User: The target is potassium channel tetramerization domain containing 21: MLGAMFSGKMPTKRDSQGHCFIDRDGKVFRYILNFLRTSHLDLPEDFQEMGLLRREADFYQIQPLIEALLEKEVELSKAEKNAMLNITLDQRTQTVHFTVREAPQIYSLSSSNMEVFSAHIFSTSSLFLKLLGSKLYYCFNGNLASISTYLEDPYHVTLDWVASVEGLPEEEYTRQNLKRLWVLPTKKQINSFQVFMEEVLKIAMSDGFCVDATHPHTTDFMNNKIIRLIRYR
The starting 87-residue minibinder is: MSAEERRRIARKALALAEEAARFLREDGGLSPEDREELAFFIEDVRRRARILVSGREDPEEAKEKLVLSAMKLSAILDFLQREAARR

Computed backbone of the complex, before any changes:
């Protein structure tokens, strides 16, 4: 209580003995104190008193908290909306050529077939794309980077990656600018269309999406096959 | 890619944009946010169609960008039409 009064903008009353008191409901005050101490808005996932907390933040005129609450309310509103998710996937085989070191000064040329994938993921839920970014990562040049780095806008990502090729040295992936796709934290590499769809569908279903039961004649205007999911709240 | 083919692709995408514009004009139940978002995608398709027809950019890149824009508009239009039907 004393820490919040240092702002000097809180109205106070005095009793008959000159003691100050604040005539407010204290139900959510611990969250206000925690925010003032940590600068972080920590609320339980099932927090039911958002309206009261907003009113108390307005009463105390704590602008950083008012701004954090507005941001949280926008986030929660977006999570409650119905949403759509479209996935397209193209897969092709490509021959890769590389050198293999067989001894200190002996190299041979080799070739192998490589599966190459391109996917477009579009959703009306920007929060879903953030969720994907928490799970899907590119591996390139020894580094993992969230696919969120490659968003074209908040609602769409284009993913291009290759399956691992037996016998291809790890250095060749970097040299040939070849990205591989992983699911974290399980550390599962995505090496097929089947695995990609299984992992993406698991993520989507965890966010309330279901396969669209209305059968598409799923050729869009460019004859691309679309896998569509719908979330109703 | 020929000028005729560029115009054919652009006309297909512009037909979609016009369908979306009709829905935007005729539906009274869209939220302000949904109206603004739909209008944005309509204009993006129209802009990219003009770029493709103009020949000012590489035609294969311009086509790819237009196709992607049209896919987004088609998806959002279908979603909003379903939401309208649910109202």
């Amino acid at each position: 209580m004393l820490g919040a009064m240092f702002s000097g903008k809180m109205p106070t009353k005095r009793d008959s003995q000159g003691h100050c008191f604040i005539d407010r409901d204290g139900k959510v005050f611990r969250y206000i104190l925690n925010f003032l101490r940590t600068s972080h808005l920590d609320l339980p996932e099932d927090f039911q008193e958002m309206g009261l907390l907003r009113r108390e933040a307005d009463f105390y005129q704590i602008q950083p908290l008012i701004e954090a609450l507005l941001e949280k309310e926008v986030e929660l509103s977006k999570a409650e909306k119905n949403a759509m998710l479209n996935i397209t996937l193209d897969q092709r085989t490509q021959t890769v050529h590389f050198t293999v070191r067989e001894a200190p000064q002996i190299y041979s040329l080799s070739s192998s077939n490589m599966e190459v994938f391109s996917a477009h993921i579009f959703s009306t839920s920007s929060l879903f794309l953030k969720l994907l970014g928490s799970k899907l990562y590119y591996c390139f040049n020894g580094n993992l980077a969230s696919i969120s780095t490659y968003l074209e806008d908040p609602y769409h990502v284009t993913l291009d990656w290759v399956a691992s090729v037996e016998g291809l040295p790890e250095e060749e992936y970097t040299r040939q600018n070849l990205k591989r796709l992983w699911v974290l934290p399980t550390k599962k590499q995505i090496n097929s269309f089947q695995v990609f769809m299984e992992e993406v569908l698991k993520i989507a279903m965890s966010d309330g999406f279901c396969v669209d039961a209305t059968h598409p004649h799923t050729t869009d205007f460019m004859n691309n096959k679309i896998i569509r999911l719908i979330r109703y709240r | 890619m020929s000028a005729e083919e560029r115009r054919r692709i652009a006309r297909k995408a512009l037909a979609l944009a016009e369908e979306a514009a009709r829905f935007l004009r005729e539906d009274g139940g869209l939220s302000p946010e949904d109206r603004e978002e739909l209008a944005f995608f309509i204009e993006d398709v129209r802009r990219r169609a003009r770029i493709l027809v103009s020949g000012r950019e590489d035609p294969e890149e311009a086509k790819e960008k237009l196709v992607l824009s049209a896919m987004k508009l088609s998806a959002i239009l279908d979603f909003l039409q379903r939401e309208a039907a649910r109202r």
Where do they meet?

Reply: Mostly along the binder's third helix, which lies across target strands and loops. It meets hydrophobic target side chains such as Met84, Phe122 and Phe221, and forms salt bridges with the target's Asp153, Asp212 and Arg228. Every structure and binding effect here is computed, not measured. All substitutions are in the binder, and the baseline is the best design so far.

User: What does Lys72Arg/Phe79Arg do to the interaction?

Reply: It is predicted to loosen it greatly, leaving no reliable pose. Binder Lys72 lies against target Phe122 and pairs with Asp153, while binder Phe79 covers target Asn82, Ala83 and Met84. Arginine preserves the charge at 72 but brings one to a largely nonpolar contact at 79, plausibly the costlier change.

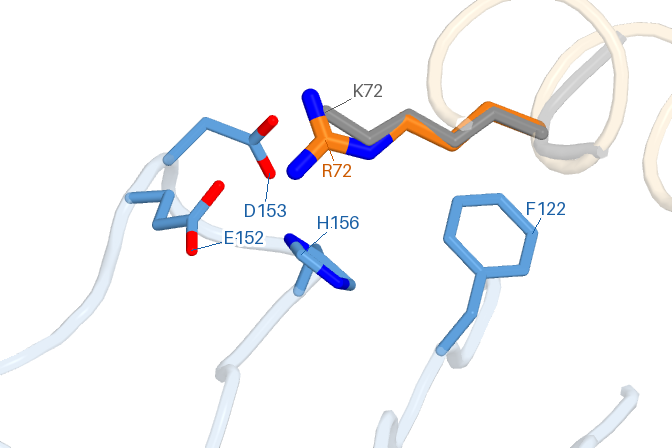
Lys72Arg overlaid on the baseline pose near target Phe122 and Asp153, with the old side chain gray, the new orange and target residues blue. Throughout, dashed lines are the polar contacts of just the one model drawn; only those that persist from model to model count as bonds in the text.

User: After Glu83Arg/Arg86Phe, does the binder attach better?

Reply: No, far less well in the prediction, with no dependable placement. Binder Glu83 hydrogen-bonds to target Asn82, and binder Arg86 rests on target Tyr232. Reversing the charge at 83 may break that bond, though either substitution could be responsible.

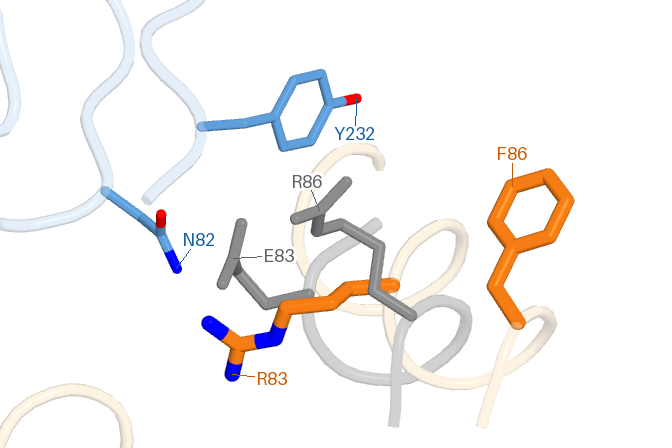
Glu83Arg/Arg86Phe beside target Asn82 and Tyr232.

User: Will the target be bound less tightly after Leu68Ser/Phe79Tyr?

Reply: Yes, weaker binding is expected, and the pose is uncertain. Serine removes most of the side chain that touches target His156, while tyrosine adds a hydroxyl near target Met84. Both make a hydrophobic contact more polar, which may explain the decline.

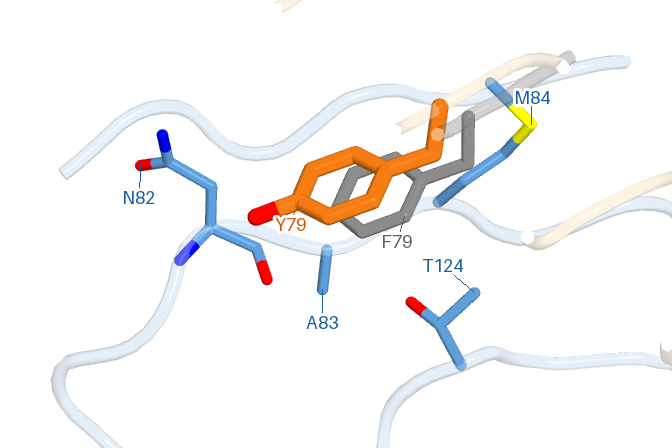
Phe79Tyr near target Asn82, Ala83 and Met84.

User: Does Glu37Trp/Met71Leu show enhanced affinity over the baseline?

Reply: No, predicted affinity is comparable. On helix 2, tryptophan turns a glancing contact with target Tyr155 into packing against it and Thr124. Leu71 settles against target Asp220 and Ile226, but binder Arg82 loses its hydrogen bond to target Thr214. The extra packing brings no net gain, so the starting design stays.

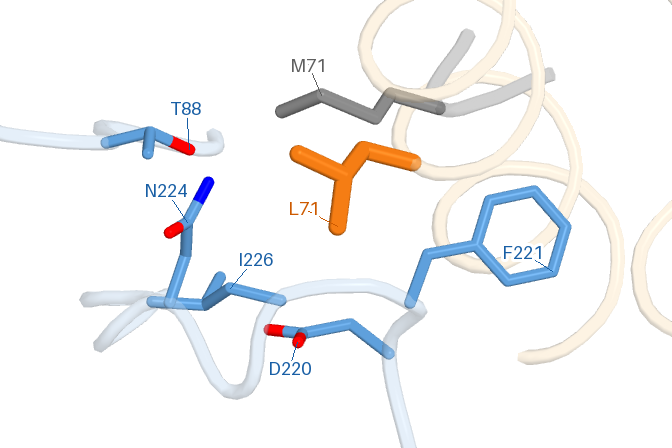
Met71Leu near target Asp220, Phe221 and Ile226.

User: How does Lys63Trp/Glu83Phe affect the interaction?

Reply: It loosens sharply in the prediction, and no clear pose emerges. Binder Lys63 has no stable target contact to lose, whereas phenylalanine cannot replace Glu83's hydrogen bond to target Asn82. That casts suspicion on position 83, without clearing the tryptophan.

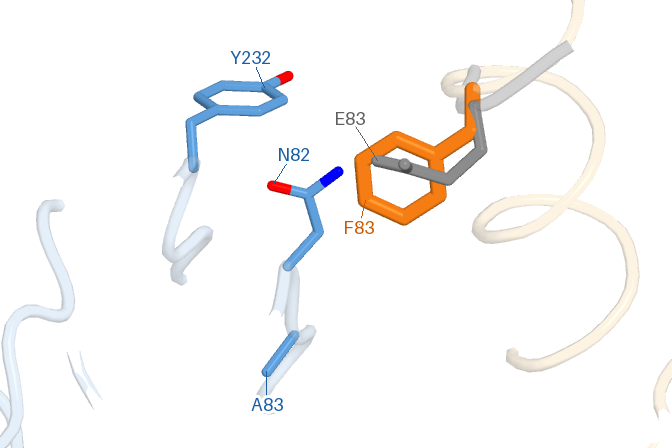
Glu83Phe near target Asn82 and Tyr232.

User: Is attachment better with Leu68Gln/Phe79Asp?

Reply: No, computed attachment is much poorer, without a settled pose. The leucine on target His156 becomes polar, and the ring over target Met84 becomes a short carboxylate. Shielding that charge from water would probably be costly.

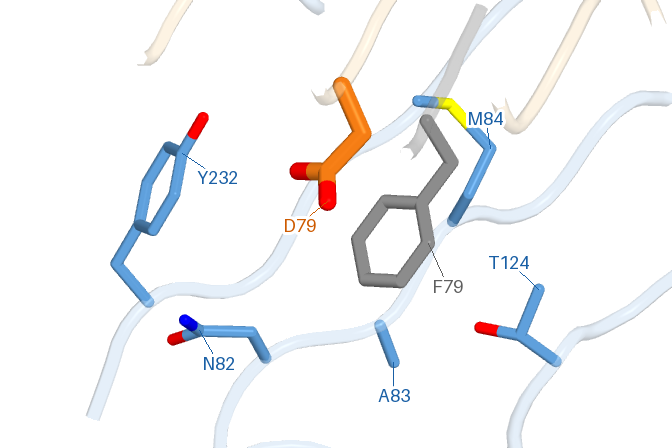
Phe79Asp near target Asn82, Ala83 and Met84.

User: Is the target held less tightly after Ser74Asp/Phe79Leu?

Reply: No, it is predicted to be held more tightly, and this becomes the baseline. Binder Ser74 had no lasting contact, but aspartate forms a salt bridge with target Arg228. Leucine keeps the phenylalanine's partners and adds target Thr124 and Ile230, perhaps because a branched chain fits better than a flat ring. Either could drive the gain, which comes despite lost hydrogen bonds to target Thr214 and the Phe221 backbone.

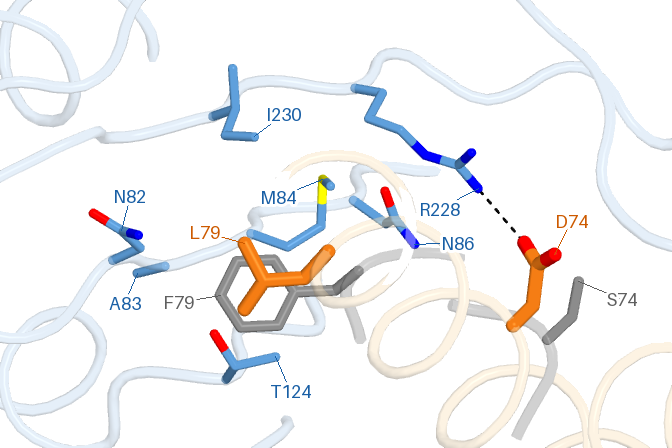
Ser74Asp/Phe79Leu near target Met84, Thr124, Arg228 and Ile230.

User: Does Lys12Ile/Arg82Lys enhance affinity?

Reply: No, modelled affinity is greatly diminished, and the placement is unreliable. Lys12, on helix 1, leans on target Phe221. Binder Arg82 pairs with target Asp212 and lies against Ile230. Lysine keeps that charge but lacks arginine's broad, flat tip, which may matter here.

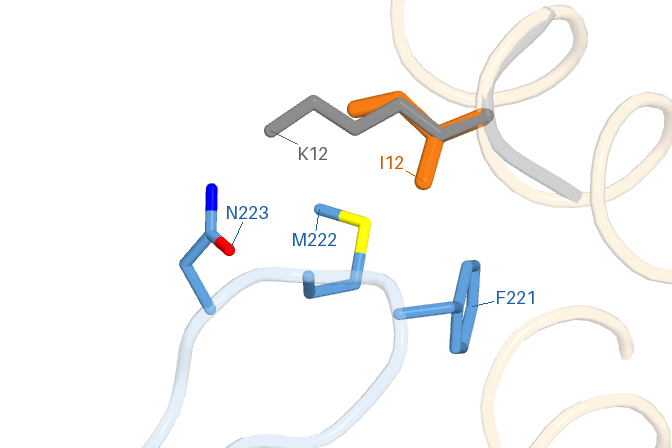
Lys12Ile overlaid on the baseline pose near target Phe221 and Met222.

User: What happens to the interaction with Met71Glu/Ala75Val?

Reply: It is predicted to tighten, and both substitutions are carried forward. Binder Ala75 touched target Phe122, while valine also reaches target Met84 and Asn86, apparently filling spare room. Met71 only grazed the target, and glutamate puts a negative charge near target Asp220. Valine is therefore the likelier contributor, although it is not tested alone.

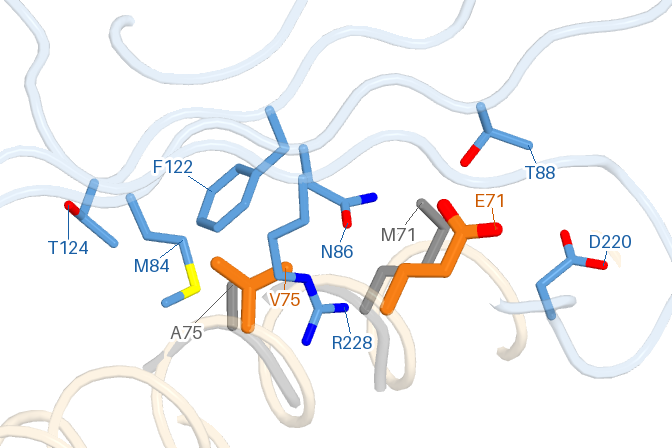
Met71Glu/Ala75Val near target Met84, Asn86, Phe122 and Asp220.

User: Does the binder attach better after Lys12Phe/Asp74Trp?

Reply: No, it is expected to attach far less well, and no trustworthy pose remains. Tryptophan gives up the salt bridge to target Arg228, and phenylalanine replaces a flexible chain beside target Phe221. Lost charge pairing or crowding by either ring could explain it.

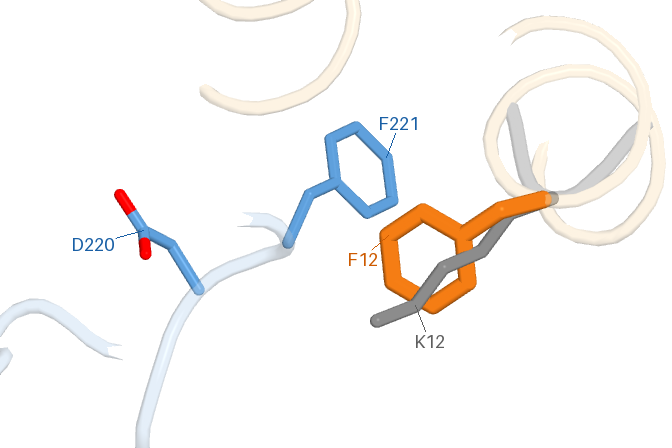
Lys12Phe overlaid on the baseline pose near target Asp220 and Phe221.

User: Will binding be less tight after Val75Asp/Leu79His?

Reply: Yes, far less tight in the prediction, with the pose unresolved. These binder residues sit one helical turn apart and share target Met84. A carboxylate and a polar ring probably suit that greasy surface poorly.

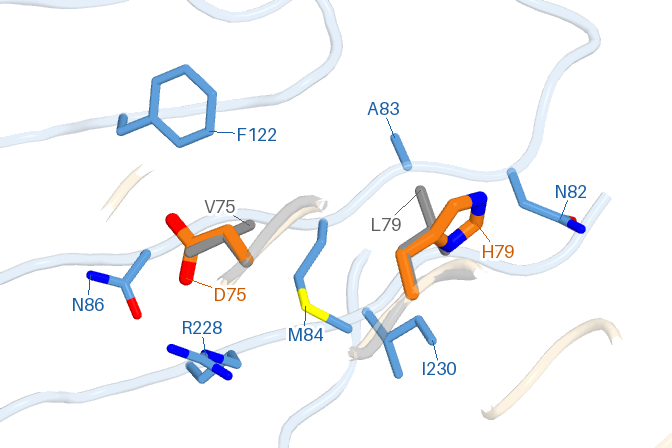
Val75Asp/Leu79His overlaid on the baseline pose near target Met84 and Phe122.

User: Does Glu61Pro/Asp78Ser have higher affinity than the baseline?

Reply: Yes, predicted affinity is enhanced, making this the baseline. Serine keeps the contact with target Met84 and trades a salt bridge to target Arg228 for a hydrogen bond. A small neutral group may sit more comfortably beside methionine. Position 61 makes no persistent target contact before or after, so any proline effect is presumably indirect. Binder Glu37 and Phe41 now engage target Tyr155, and binder Leu68 reaches target Phe122.

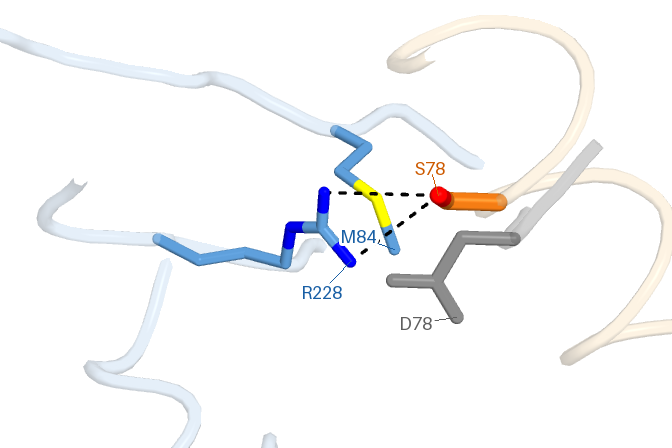
Asp78Ser beside target Met84 and Arg228.

User: What does Leu68Ser/Glu71His do to the interaction?

Reply: The prediction is a much looser interaction with no definite pose. Serine gives up leucine's bulk against target Phe122 and His156. Histidine removes a negative charge near target Asp220 but may fit poorly against Phe122 and Phe221. Both designs containing Leu68Ser decline, though each carries another substitution.

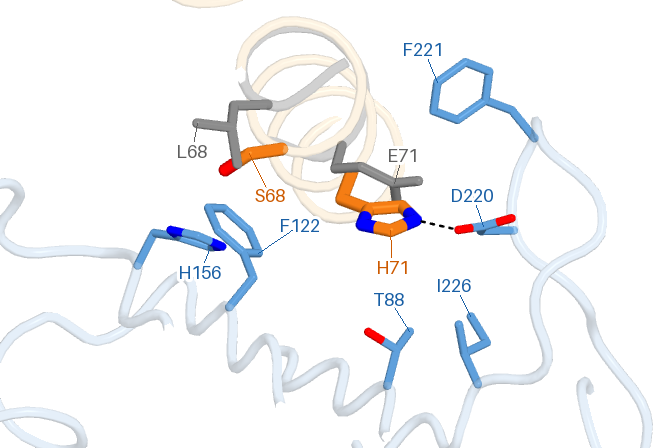
Leu68Ser/Glu71His near target Phe122, His156, Asp220 and Phe221.

User: Does Lys12Ile/Glu71Gln improve attachment?

Reply: No, modelled attachment is about as before, so the baseline stays. Isoleucine keeps target Phe221 and adds Met222. Glutamine retains the contacts with target Phe122 and Phe221 without the like charge near Asp220, suggesting that repulsion costs little. Since Lys12Ile is tolerated here, Arg82Lys is the likelier cause of the earlier loss.

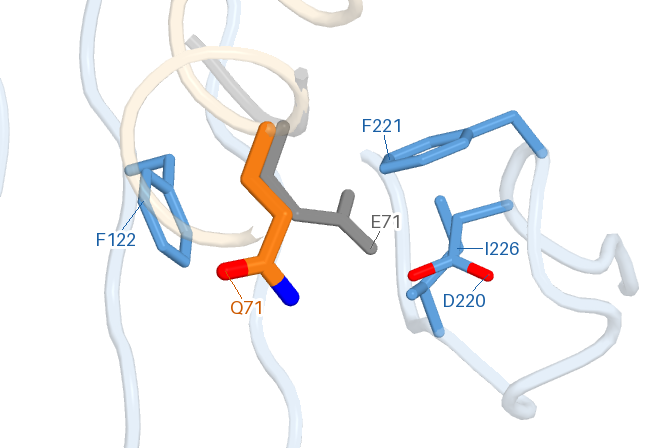
Glu71Gln near target Phe122, Asp220 and Phe221.

User: Is the target bound less tightly with Leu68His/Leu79Phe?

Reply: Yes, predicted binding is much weaker. Histidine hydrogen-bonds to target His120 and still touches His156, but loses Phe122. Binder Glu71 also leaves target Phe122, and helix 2 loses its contacts with target Tyr155. Phenylalanine keeps leucine's partners, so the contacts point more toward position 68, where a new hydrogen bond may not repay lost packing.

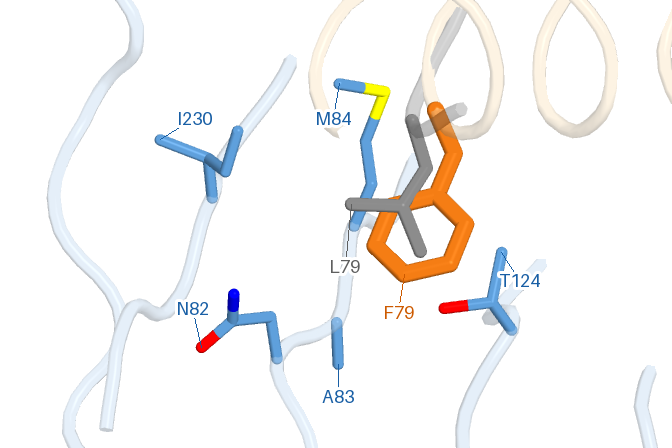
Leu79Phe near target Asn82, Ala83, Met84 and Thr124.

User: Does Glu37Arg/Arg82Gln show enhanced affinity?

Reply: No, computed affinity is strongly diminished, and the placement is doubtful. Binder Glu37 hydrogen-bonds to target Tyr155, and arginine reverses its charge. Glutamine cannot keep binder Arg82's salt bridge to target Asp212, and has less reach toward Ile230 and Tyr232. Because tryptophan was tolerated at 37, position 82 seems the stronger suspect.

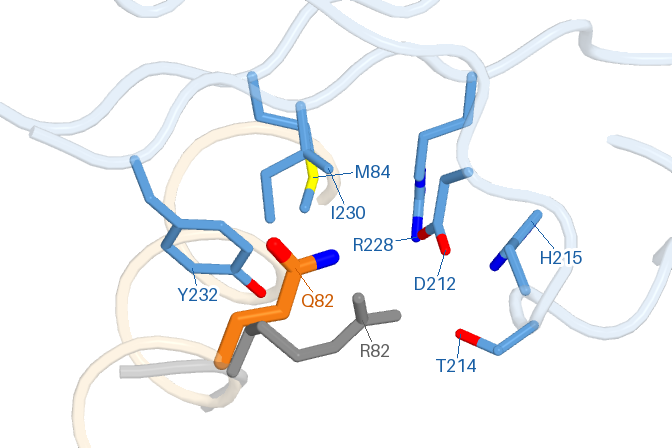
Arg82Gln overlaid on the baseline pose near target Asp212, Ile230 and Tyr232.

User: How does the interaction respond to Leu79Ser/Arg86Ala?

Reply: It is predicted to loosen greatly, with no credible pose. Both side chains shrink, probably uncovering the target's Met84 patch at binder position 79 and its Tyr232 at binder position 86.

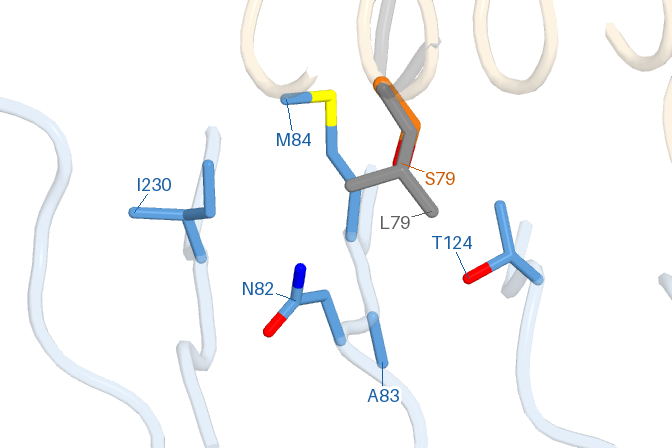
Leu79Ser overlaid on the baseline pose near target Ala83, Met84 and Thr124.

User: Which design is best overall?

Reply: The one carrying Glu61Pro/Met71Glu/Ser74Asp/Ala75Val/Asp78Ser/Phe79Leu, predicted to bind far better than the start and with a confidently modelled interface: MSAEERRRIARKALALAEEAARFLREDGGLSPEDREELAFFIEDVRRRARILVSGREDPEPAKEKLVLSAEKLDVILSLLQREAARR

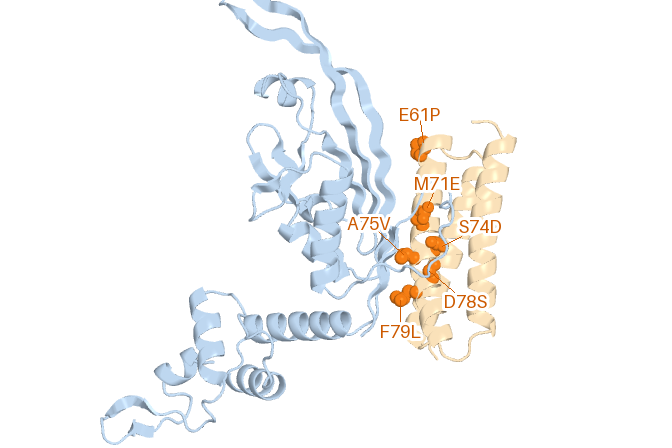
The final complex, with the target pale blue, the binder pale orange and side chains that differ from the start as orange spheres.

User: What does this target want from a binder?

Reply: The predictions favor a hydrophobic stripe along helix 3: Leu68 against target Phe122 and His156, Val75 over target Met84 and Phe122, and Leu79 over target Ala83, Met84 and Thr124.

Around it, they favor binder Lys72 paired with target Asp153, binder Arg82 with target Asp212, binder Glu83 with target Asn82, and binder Arg86 on target Tyr232. Near target Arg228, they prefer serine at binder position 78 and aspartate at 74, although the latter's salt bridge is not evident in the final model. Helix 2 adds contacts with target Tyr155, while binder positions 12, 37 and 71 tolerate some variation.

They disfavor polar or charged residues at 68, 75 and 79, and replacing binder Arg82, even with lysine, or Glu83. Because substitutions come in pairs, each single-position preference remains an inference.